Side-chain swaps in a minibinder against a Micrococcales protein

The target was a pyridoxamine 5'-phosphate oxidase N-terminal domain-containing protein from Micrococcales.

Target sequence: MSDLLALGDVHFILLTTYRKNGEGVGTPVWVARDGDSLVVFTPSGTAKLKRLRHTSRVEVVECGRRGKVADGAVPVQATASIETDQGSVENVAALLKAKYGLEFRLFMAVESVASFVRRKPKAPRVAIRITAA

Starting binder sequence: SEDEEELEEFKAEAEELQANGTSKQIVKLLASILKKFIKLLKRFAKLGGKDKKLKKIIFRYVALLVSLMKEYFGGFAEEYFN

In silico complex, binder last:
Amino acid sequence: MSDLLALGDVHFILLTTYRKNGEGVGTPVWVARDGDSLVVFTPSGTAKLKRLRHTSRVEVVECGRRGKVADGAVPVQATASIETDQGSVENVAALLKAKYGLEFRLFMAVESVASFVRRKPKAPRVAIRITAA
Amino acid sequence: SEDEEELEEFKAEAEELQANGTSKQIVKLLASILKKFIKLLKRFAKLGGKDKKLKKIIFRYVALLVSLMKEYFGGFAEEYFN
Repeated sequence: MSDLLALGDVHFILLTTYRKNGEGVGTPVWVARDGDSLVVFTPSGTAKLKRLRHTSRVEVVECGRRGKVADGAVPVQATASIETDQGSVENVAALLKAKYGLEFRLFMAVESVASFVRRKPKAPRVAIRITAA
Repeated sequence: SEDEEELEEFKAEAEELQANGTSKQIVKLLASILKKFIKLLKRFAKLGGKDKKLKKIIFRYVALLVSLMKEYFGGFAEEYFN
């Protein structure tokens, strides 16, 4: 199993996307394996999506829930593509639900509750597919 | 009130788990808070959605839920909860 695909089993990855000036910005995300890819989702309108529209280059590495990376960890170089179709988003959600179980269900419930009480619609999700560089 | 006292107990438990809590403990706390919140929301609806004191308590429970999501899930959660 490649170093990239092994990351499909960790709790969080730090997904680094790049600004036009070359500056990397790491964001912790949930992740699942889908065949020879990793998949994640993120809300539409996030800055990481804007960065991916400039360049598909990413780095991924295991991290804690707050983005902390172990000393000596080596990021994996990869390519990311944005998938906005409903089927891709539903596929990622199904994979994450299977992997994260009760965590996923609680996360979705709290998001829905907060959206309802605050009267703020949830942003649609976008899928991101991560493949070998 | 009883609901406000329970909220303060949840907050105290959340602070304790922030330092030393396992993922399983935090998930259990989230589930407990969400269960209580659902009961409050049902009561609010049954009272016609006009009880201003209960509405404020409901907002405080949502704030606690969102705070725990951000604390436990970090930057991942921050993109979902503005």

All structures and binding effects were predicted by computer, and none was measured.

The first step put phenylalanine in place of the binder's Ile38, a helix 2 residue without a steady target contact. Predicted affinity stayed about level, and the starting design remained the current lead. The ring reached target Val113, but binder Ile58 lost target Val117, perhaps offsetting the gain.

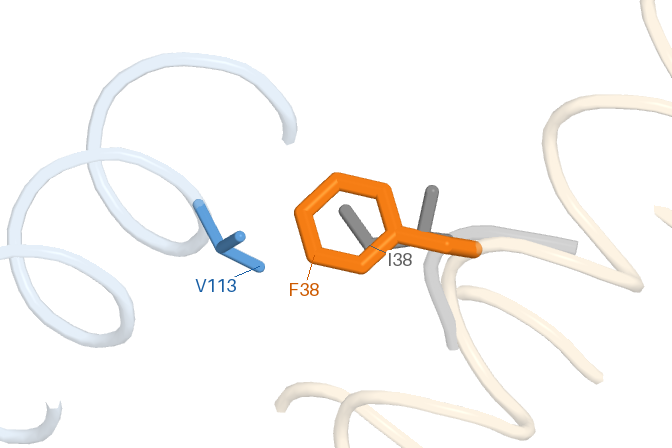
Phenylalanine in place of Ile38 beside target Val113, with the old side chain gray, the new one orange and the target blue. Only one of the repeated predictions is pictured each time, with dashes for its possible hydrogen bonds; the description keeps to bonds found in a majority of the models.

Step two combined methionine in place of Phe37, which lay against target Val113 and Val117, with asparagine in place of Phe73, which met target Phe12, Trp30, Glu103 and Phe107 from helix 3. Predicted binding hardly changed. Met37 kept Val113, while Asn73 only grazed its surroundings. New packing elsewhere may have compensated.

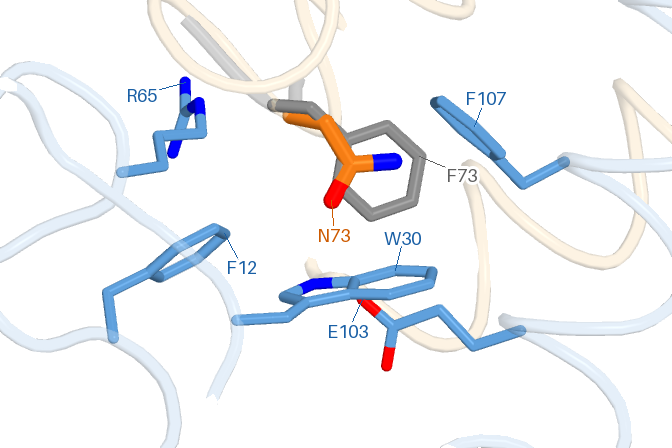
Asparagine in place of Phe73, among target Phe12, Trp30, Arg65, Glu103 and Phe107.

Next came leucine in place of Ile57, which had no steady target contact, and aspartate in place of Glu79. From helix 4, the glutamate hydrogen-bonded to target Thr42, touched Pro43 and Thr46, and formed a salt bridge with Lys48. Predicted affinity held steady. The shorter acid lost only the hydrogen bond, suggesting that this bond was dispensable.

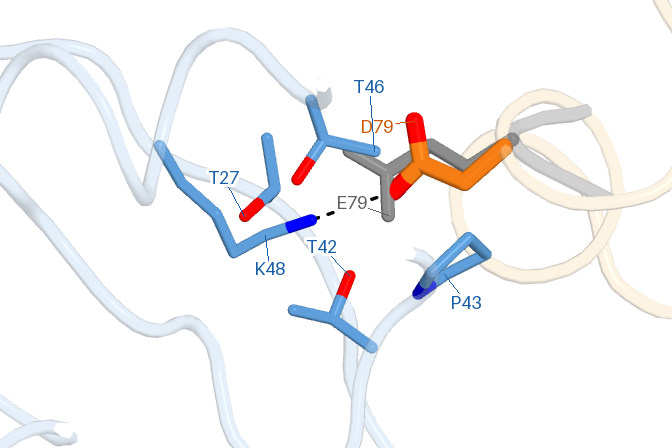
Aspartate in place of Glu79, near target Thr42, Pro43, Thr46 and Lys48.

Step four tried phenylalanine in place of Met69, a helix 3 residue resting on target Phe107 and Val110. Predicted affinity decreased sharply. The ring added target Leu106, but binder Phe81 lost Phe107 and binder Ile58 lost Val117. A rigid ring probably fitted this space less well than flexible methionine.

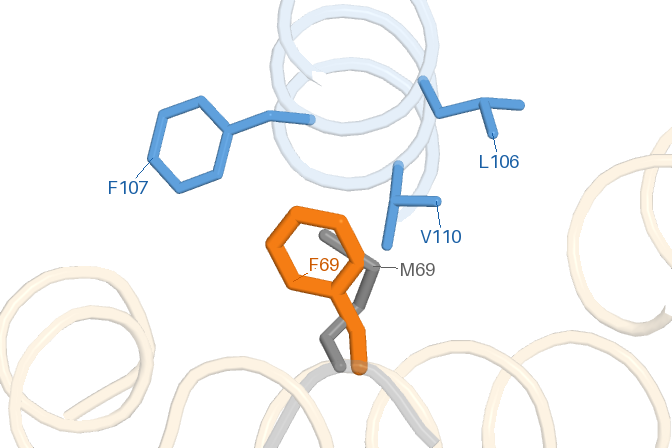
Phenylalanine in place of Met69, with target Leu106, Phe107 and Val110.

The fifth step paired aspartate in place of Gly75, which skimmed target Pro28 and Arg65, with arginine in place of Phe81, a loop residue against target Phe107, Val110, Glu111 and Ala114. Predicted binding was weaker. Asp75 gained a hydrogen bond to target Thr42 and a salt bridge to Lys48, but Arg81 found no steady partner and the binder shifted. Lost hydrophobic packing may have outweighed the polar gains, though neither swap was tested alone.

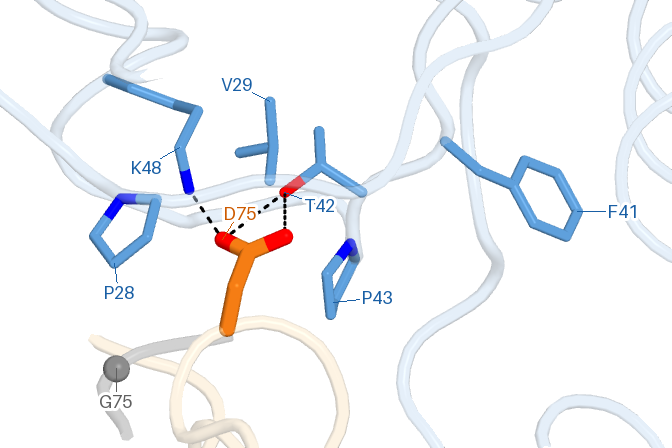
Aspartate in place of Gly75 near target Pro28, Thr42 and Lys48, with the old binder laid onto the new pose.

Step six placed glutamine in place of Gly74, a loop residue that brushed target Arg65. This decreased predicted affinity, although the new side chain reached target Arg66. Glycine allows backbone angles that other residues resist, and the turn between binder helices 3 and 4 may have needed that freedom.

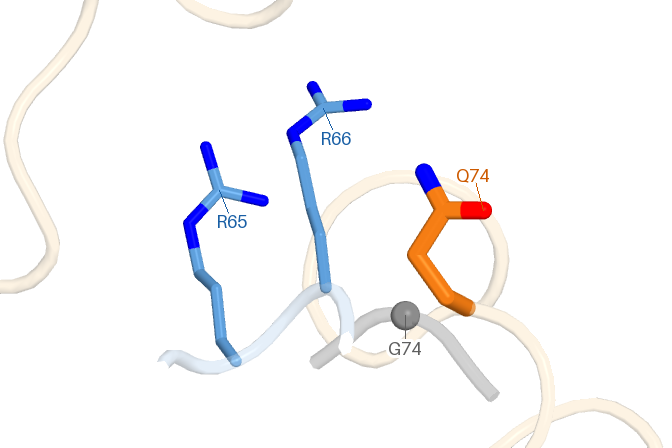
Glutamine in place of Gly74, beside target Arg65 and Arg66.

Step seven brought leucine in place of Phe59, which leaned on target Val117 from helix 3, and aspartate in place of the terminal Asn82, which grazed target Lys120. There was little change in predicted binding. Both new residues made only glancing contact, so the ring's packing seemed to have contributed little.

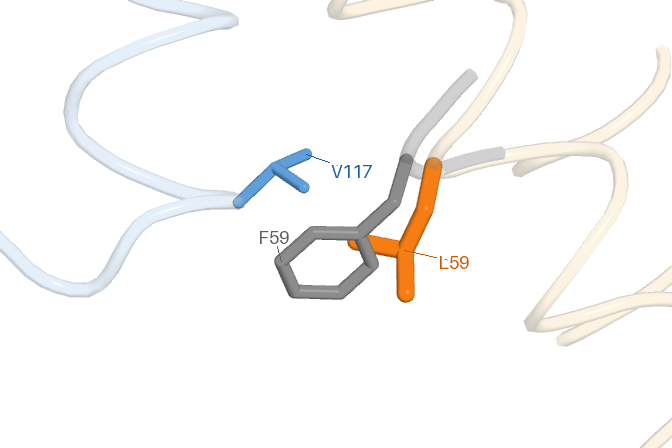
Leucine in place of Phe59, beside target Val117.

In step eight, phenylalanine in place of Met69, the neighbor of target Phe107 and Val110, returned alongside asparagine in place of Tyr80. This helix 4 tyrosine hydrogen-bonded to the backbone of target Phe41 and lay against Phe41, Pro43, Phe107 and Arg125. Predicted binding came out weaker. Phe69 kept methionine's partners, while Asn80 traded the tyrosine's contacts for hydrogen bonds with target Pro28 and Arg125. Phe69 alone had cost more, so the decrease could not be pinned on Asn80.

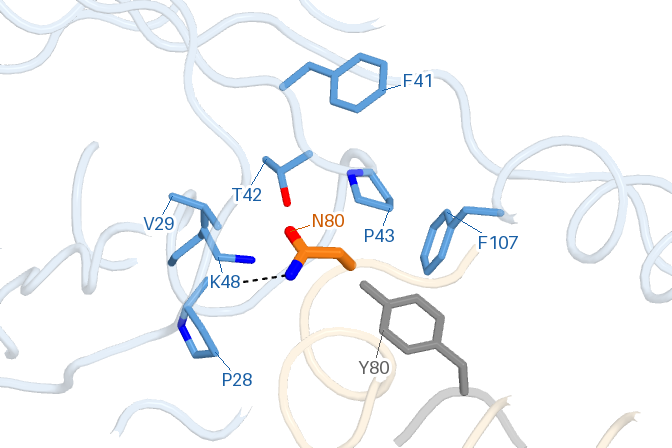
Asparagine in place of Tyr80 near target Pro28, Phe41, Pro43 and Phe107, with the old binder laid onto the new pose.

The ninth step tried tyrosine in place of Phe81, whose ring met target Phe107, Val110, Glu111 and Ala114. Predicted affinity was essentially unchanged. Tyrosine kept most of that packing and hydrogen-bonded to the target backbone at Phe107 and Glu111, perhaps just repaying the cost of taking its hydroxyl out of water.

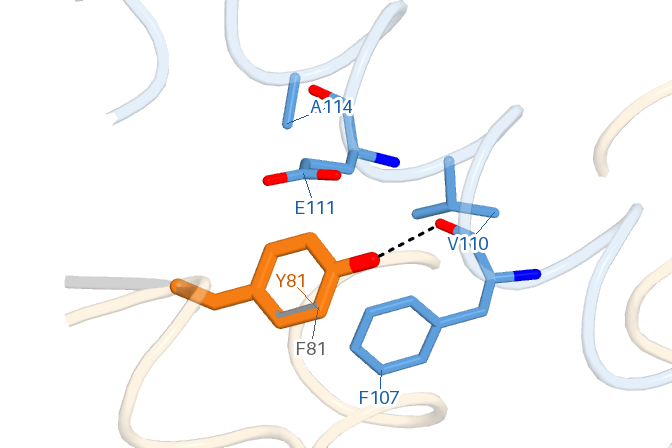
Tyrosine in place of Phe81, with target Phe107, Val110, Glu111 and Ala114.

Step ten joined tryptophan in place of Leu65, which touched target Val110 from helix 3, with valine in place of Glu79, the partner of target Thr42, Pro43, Thr46 and Lys48. Predicted binding was far weaker. Trp65 spread over target Ala109, Val110 and Val113, while Val79 touched only target Thr27. Crowding by the indole, loss of the salt bridge, or both could have been responsible.

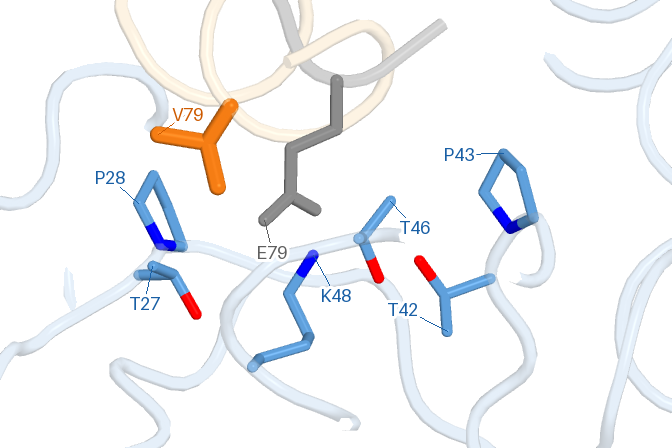
Valine in place of Glu79, near target Thr27, Thr42, Pro43, Thr46 and Lys48.

Step eleven put tyrosine in place of Phe76, a helix 4 residue nestled among target Phe12, Val29, Trp30 and Phe107. Predicted affinity increased, and this variant became the current lead. Tyr76 kept those neighbors and added target Pro28, while binder Gly75 gained a backbone hydrogen bond to target Arg65. The hydroxyl probably extended the ring's reach while preserving its aromatic fit.

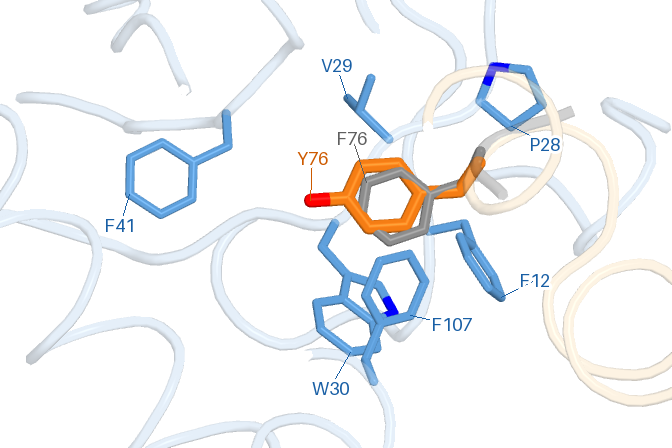
Tyrosine in place of Phe76, among target Phe12, Pro28, Val29, Trp30 and Phe107.

Step twelve altered helix 3, with aspartate in place of Ala63, which scarcely reached target Arg118, and lysine in place of Tyr72, which touched and hydrogen-bonded to target Glu103. Predicted binding grew stronger, and both swaps joined Tyr76 in the current lead. Asp63 formed a salt bridge with Arg118, as did Lys72 with Glu103. Matching these charges likely helped, though the contributions were not separated.

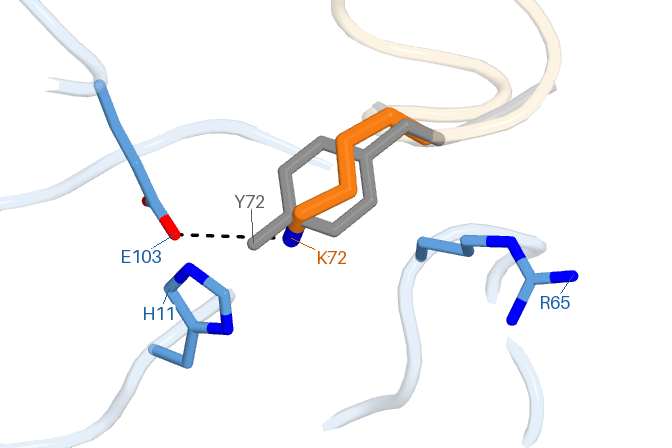
Lysine in place of Tyr72, near target His11, Arg65 and Glu103.

Then came phenylalanine in place of Gln18, a helix 1 residue with no steady target contact, and isoleucine in place of Phe37, which rested on target Val113 and Val117. The pair increased predicted affinity and entered the current lead. Phe18 made no lasting contact and Ile37 only grazed Val113, so their own contacts did not explain the gain. Helix 2 may have settled more closely, since binder Leu30 now met target Leu106, and binder Leu34 met target Ala109 and Val110.

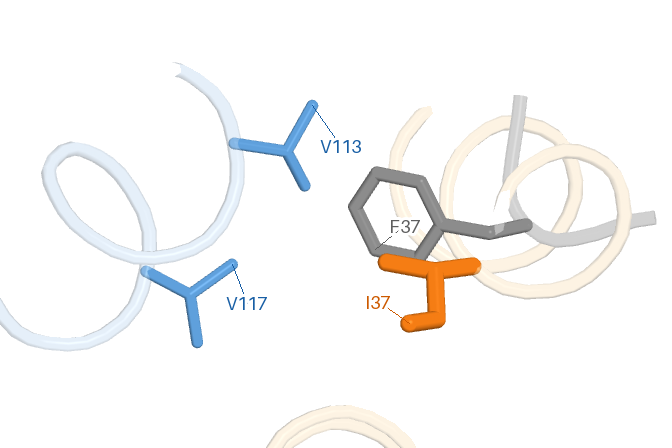
Isoleucine in place of Phe37, beside target Val113 and Val117.

Step fourteen combined methionine in place of Phe73, then against target Trp30, Glu103 and Phe107, with tryptophan in place of Gly74, which brushed target Arg65. A large decrease in predicted affinity followed. Met73 offered only a backbone hydrogen bond to Arg65, Trp74 engaged target Phe12 and Glu103, and binder Lys72 lost its salt bridge. Steps two and six made the missing glycine the likelier cause, without proving it.

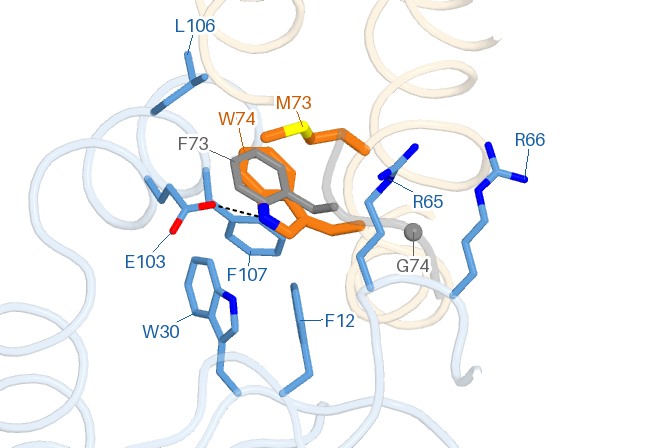
Methionine in place of Phe73 and tryptophan in place of Gly74, with target Phe12, Trp30, Arg65, Glu103 and Phe107.

Step fifteen used proline in place of Ala77, which touched target Phe107 from helix 4, and aspartate in place of Asn82, which skimmed target Arg118 and Lys120. Predicted binding became much weaker. Pro77 still met Phe107, and the Asp82 backbone hydrogen-bonded to Lys120, but binder Phe73 lost Phe107. Since Asp82 had been tolerated in step seven, distortion of the helix by proline was a plausible cause.

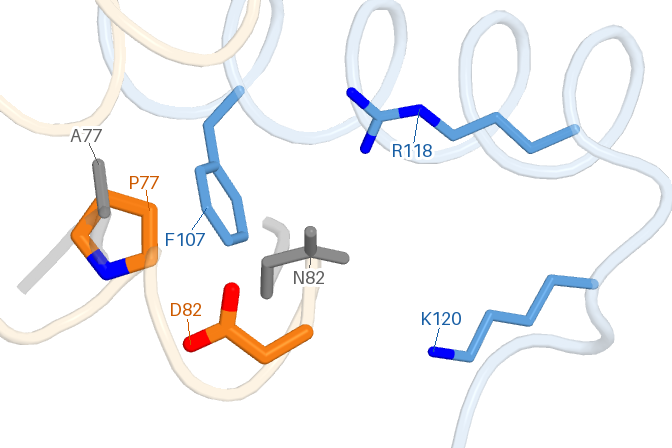
Proline in place of Ala77 and aspartate in place of Asn82, with target Phe107, Arg118 and Lys120.

The sixteenth step put methionine in place of Phe81, by then in contact with target Phe107, Val110 and Glu111. Predicted affinity barely moved. Methionine covered the same residues, suggesting that hydrophobic bulk mattered more here than an aromatic ring.

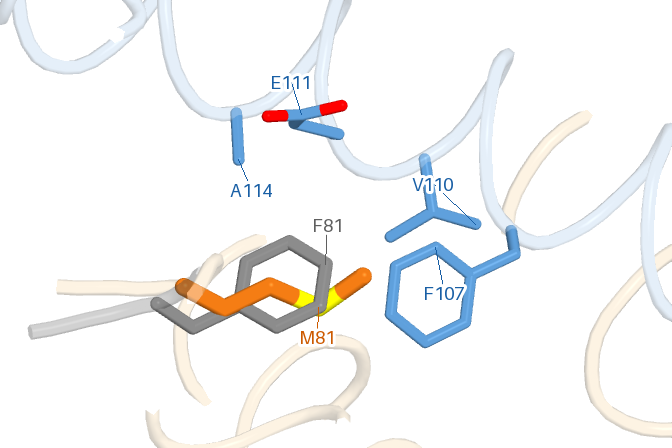
Methionine in place of Phe81, with target Phe107, Val110, Glu111 and Ala114.

Step seventeen introduced glutamate in place of Lys70, a helix 3 residue lacking a steady target partner, and methionine in place of Ala77, next to target Phe107. Predicted affinity decreased steeply. Glu70 stayed out of contact and Met77 touched Phe107, but binder Phe73 and Phe81 both lost that ring. The longer side chain may have crowded them out, although the charge reversal could also have contributed.

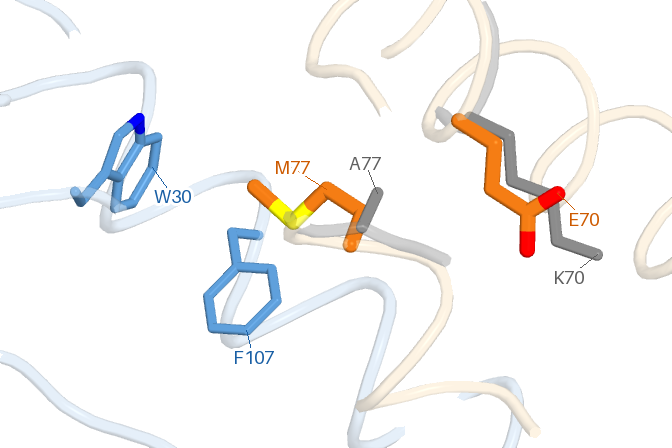
Methionine in place of Ala77 and glutamate in place of Lys70, with target Trp30 and Phe107.

Step eighteen tested only aspartate in place of Glu79, which touched target Pro43 and paired with Lys48. Predicted binding was about as strong as for the current lead. Both contacts survived, suggesting that charge counted for more than length.

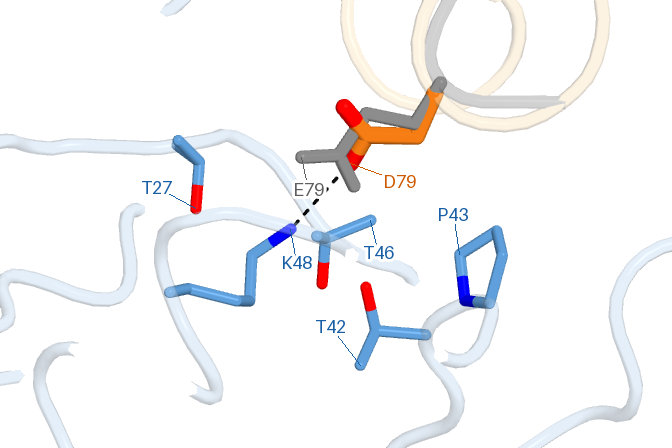
Aspartate in place of Glu79, near target Thr42, Pro43 and Lys48.

Step nineteen paired methionine in place of Phe59, which lay on target Val117 and Arg118, with leucine in place of Asp63, the salt-bridge partner of Arg118. Predicted affinity remained much the same, and neither swap was kept. Met59 preserved the packing while Leu63 merely brushed Arg118, hinting that Lys72 had mattered more than Asp63 in step twelve.

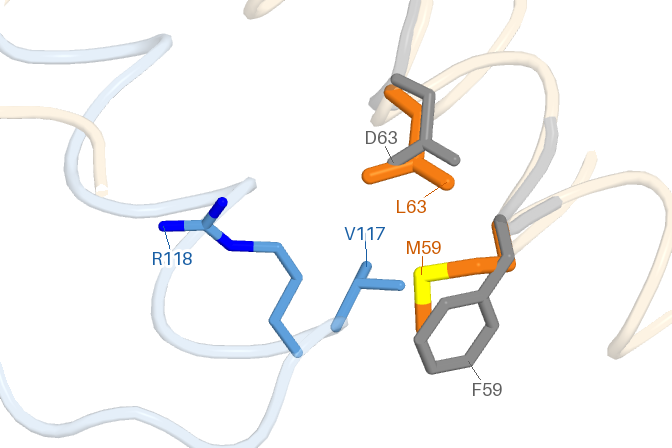
Methionine in place of Phe59 and leucine in place of Asp63, beside target Val117 and Arg118.

The best design overall came from step thirteen and carried Phe18, Ile37, Asp63, Lys72 and Tyr76. Its interface was modelled with confidence, and its predicted binding was far stronger than that of the starting design.

Final binder sequence: SEDEEELEEFKAEAEELFANGTSKQIVKLLASILKKIIKLLKRFAKLGGKDKKLKKIIFRYVDLLVSLMKEKFGGYAEEYFN

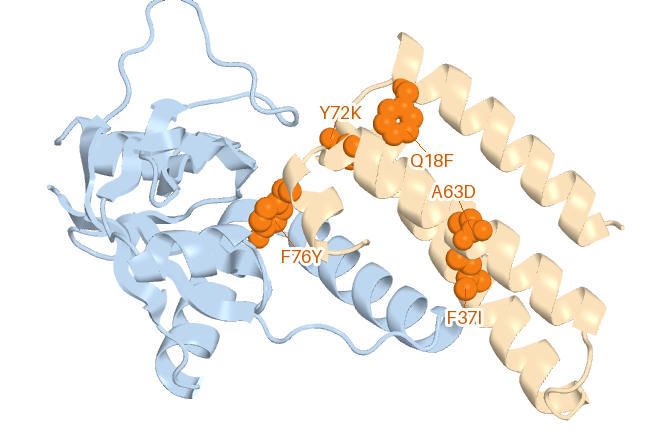
The final complex, with the target pale blue, the binder pale orange and the side chains that differ from the start as orange spheres.

Overall, the predictions favored a hydrophobic binder face, including Leu30, Leu34, Leu41, Val62, Leu65 and Met69, along the target helix spanning Leu102 to Arg118. Beside it, they favored tyrosine at binder position 76 among target Phe12, Pro28, Trp30 and Phe107, and a sizeable, largely nonpolar side chain at binder position 81. Complementary charges appeared useful, with binder Lys72 facing target Glu103 and either acid at binder position 79 facing target Lys48, whereas the salt bridge to target Arg118 seemed optional.

Within the binder, the predictions favored keeping flexible Met69 and small Gly74, and probably Ala77. They disfavored phenylalanine at 69 and, with less certainty because the swaps came in pairs, tryptophan at 65, proline or methionine at 77, valine at 79 and arginine at 81. Extra contacts from a larger side chain did not by themselves raise predicted affinity.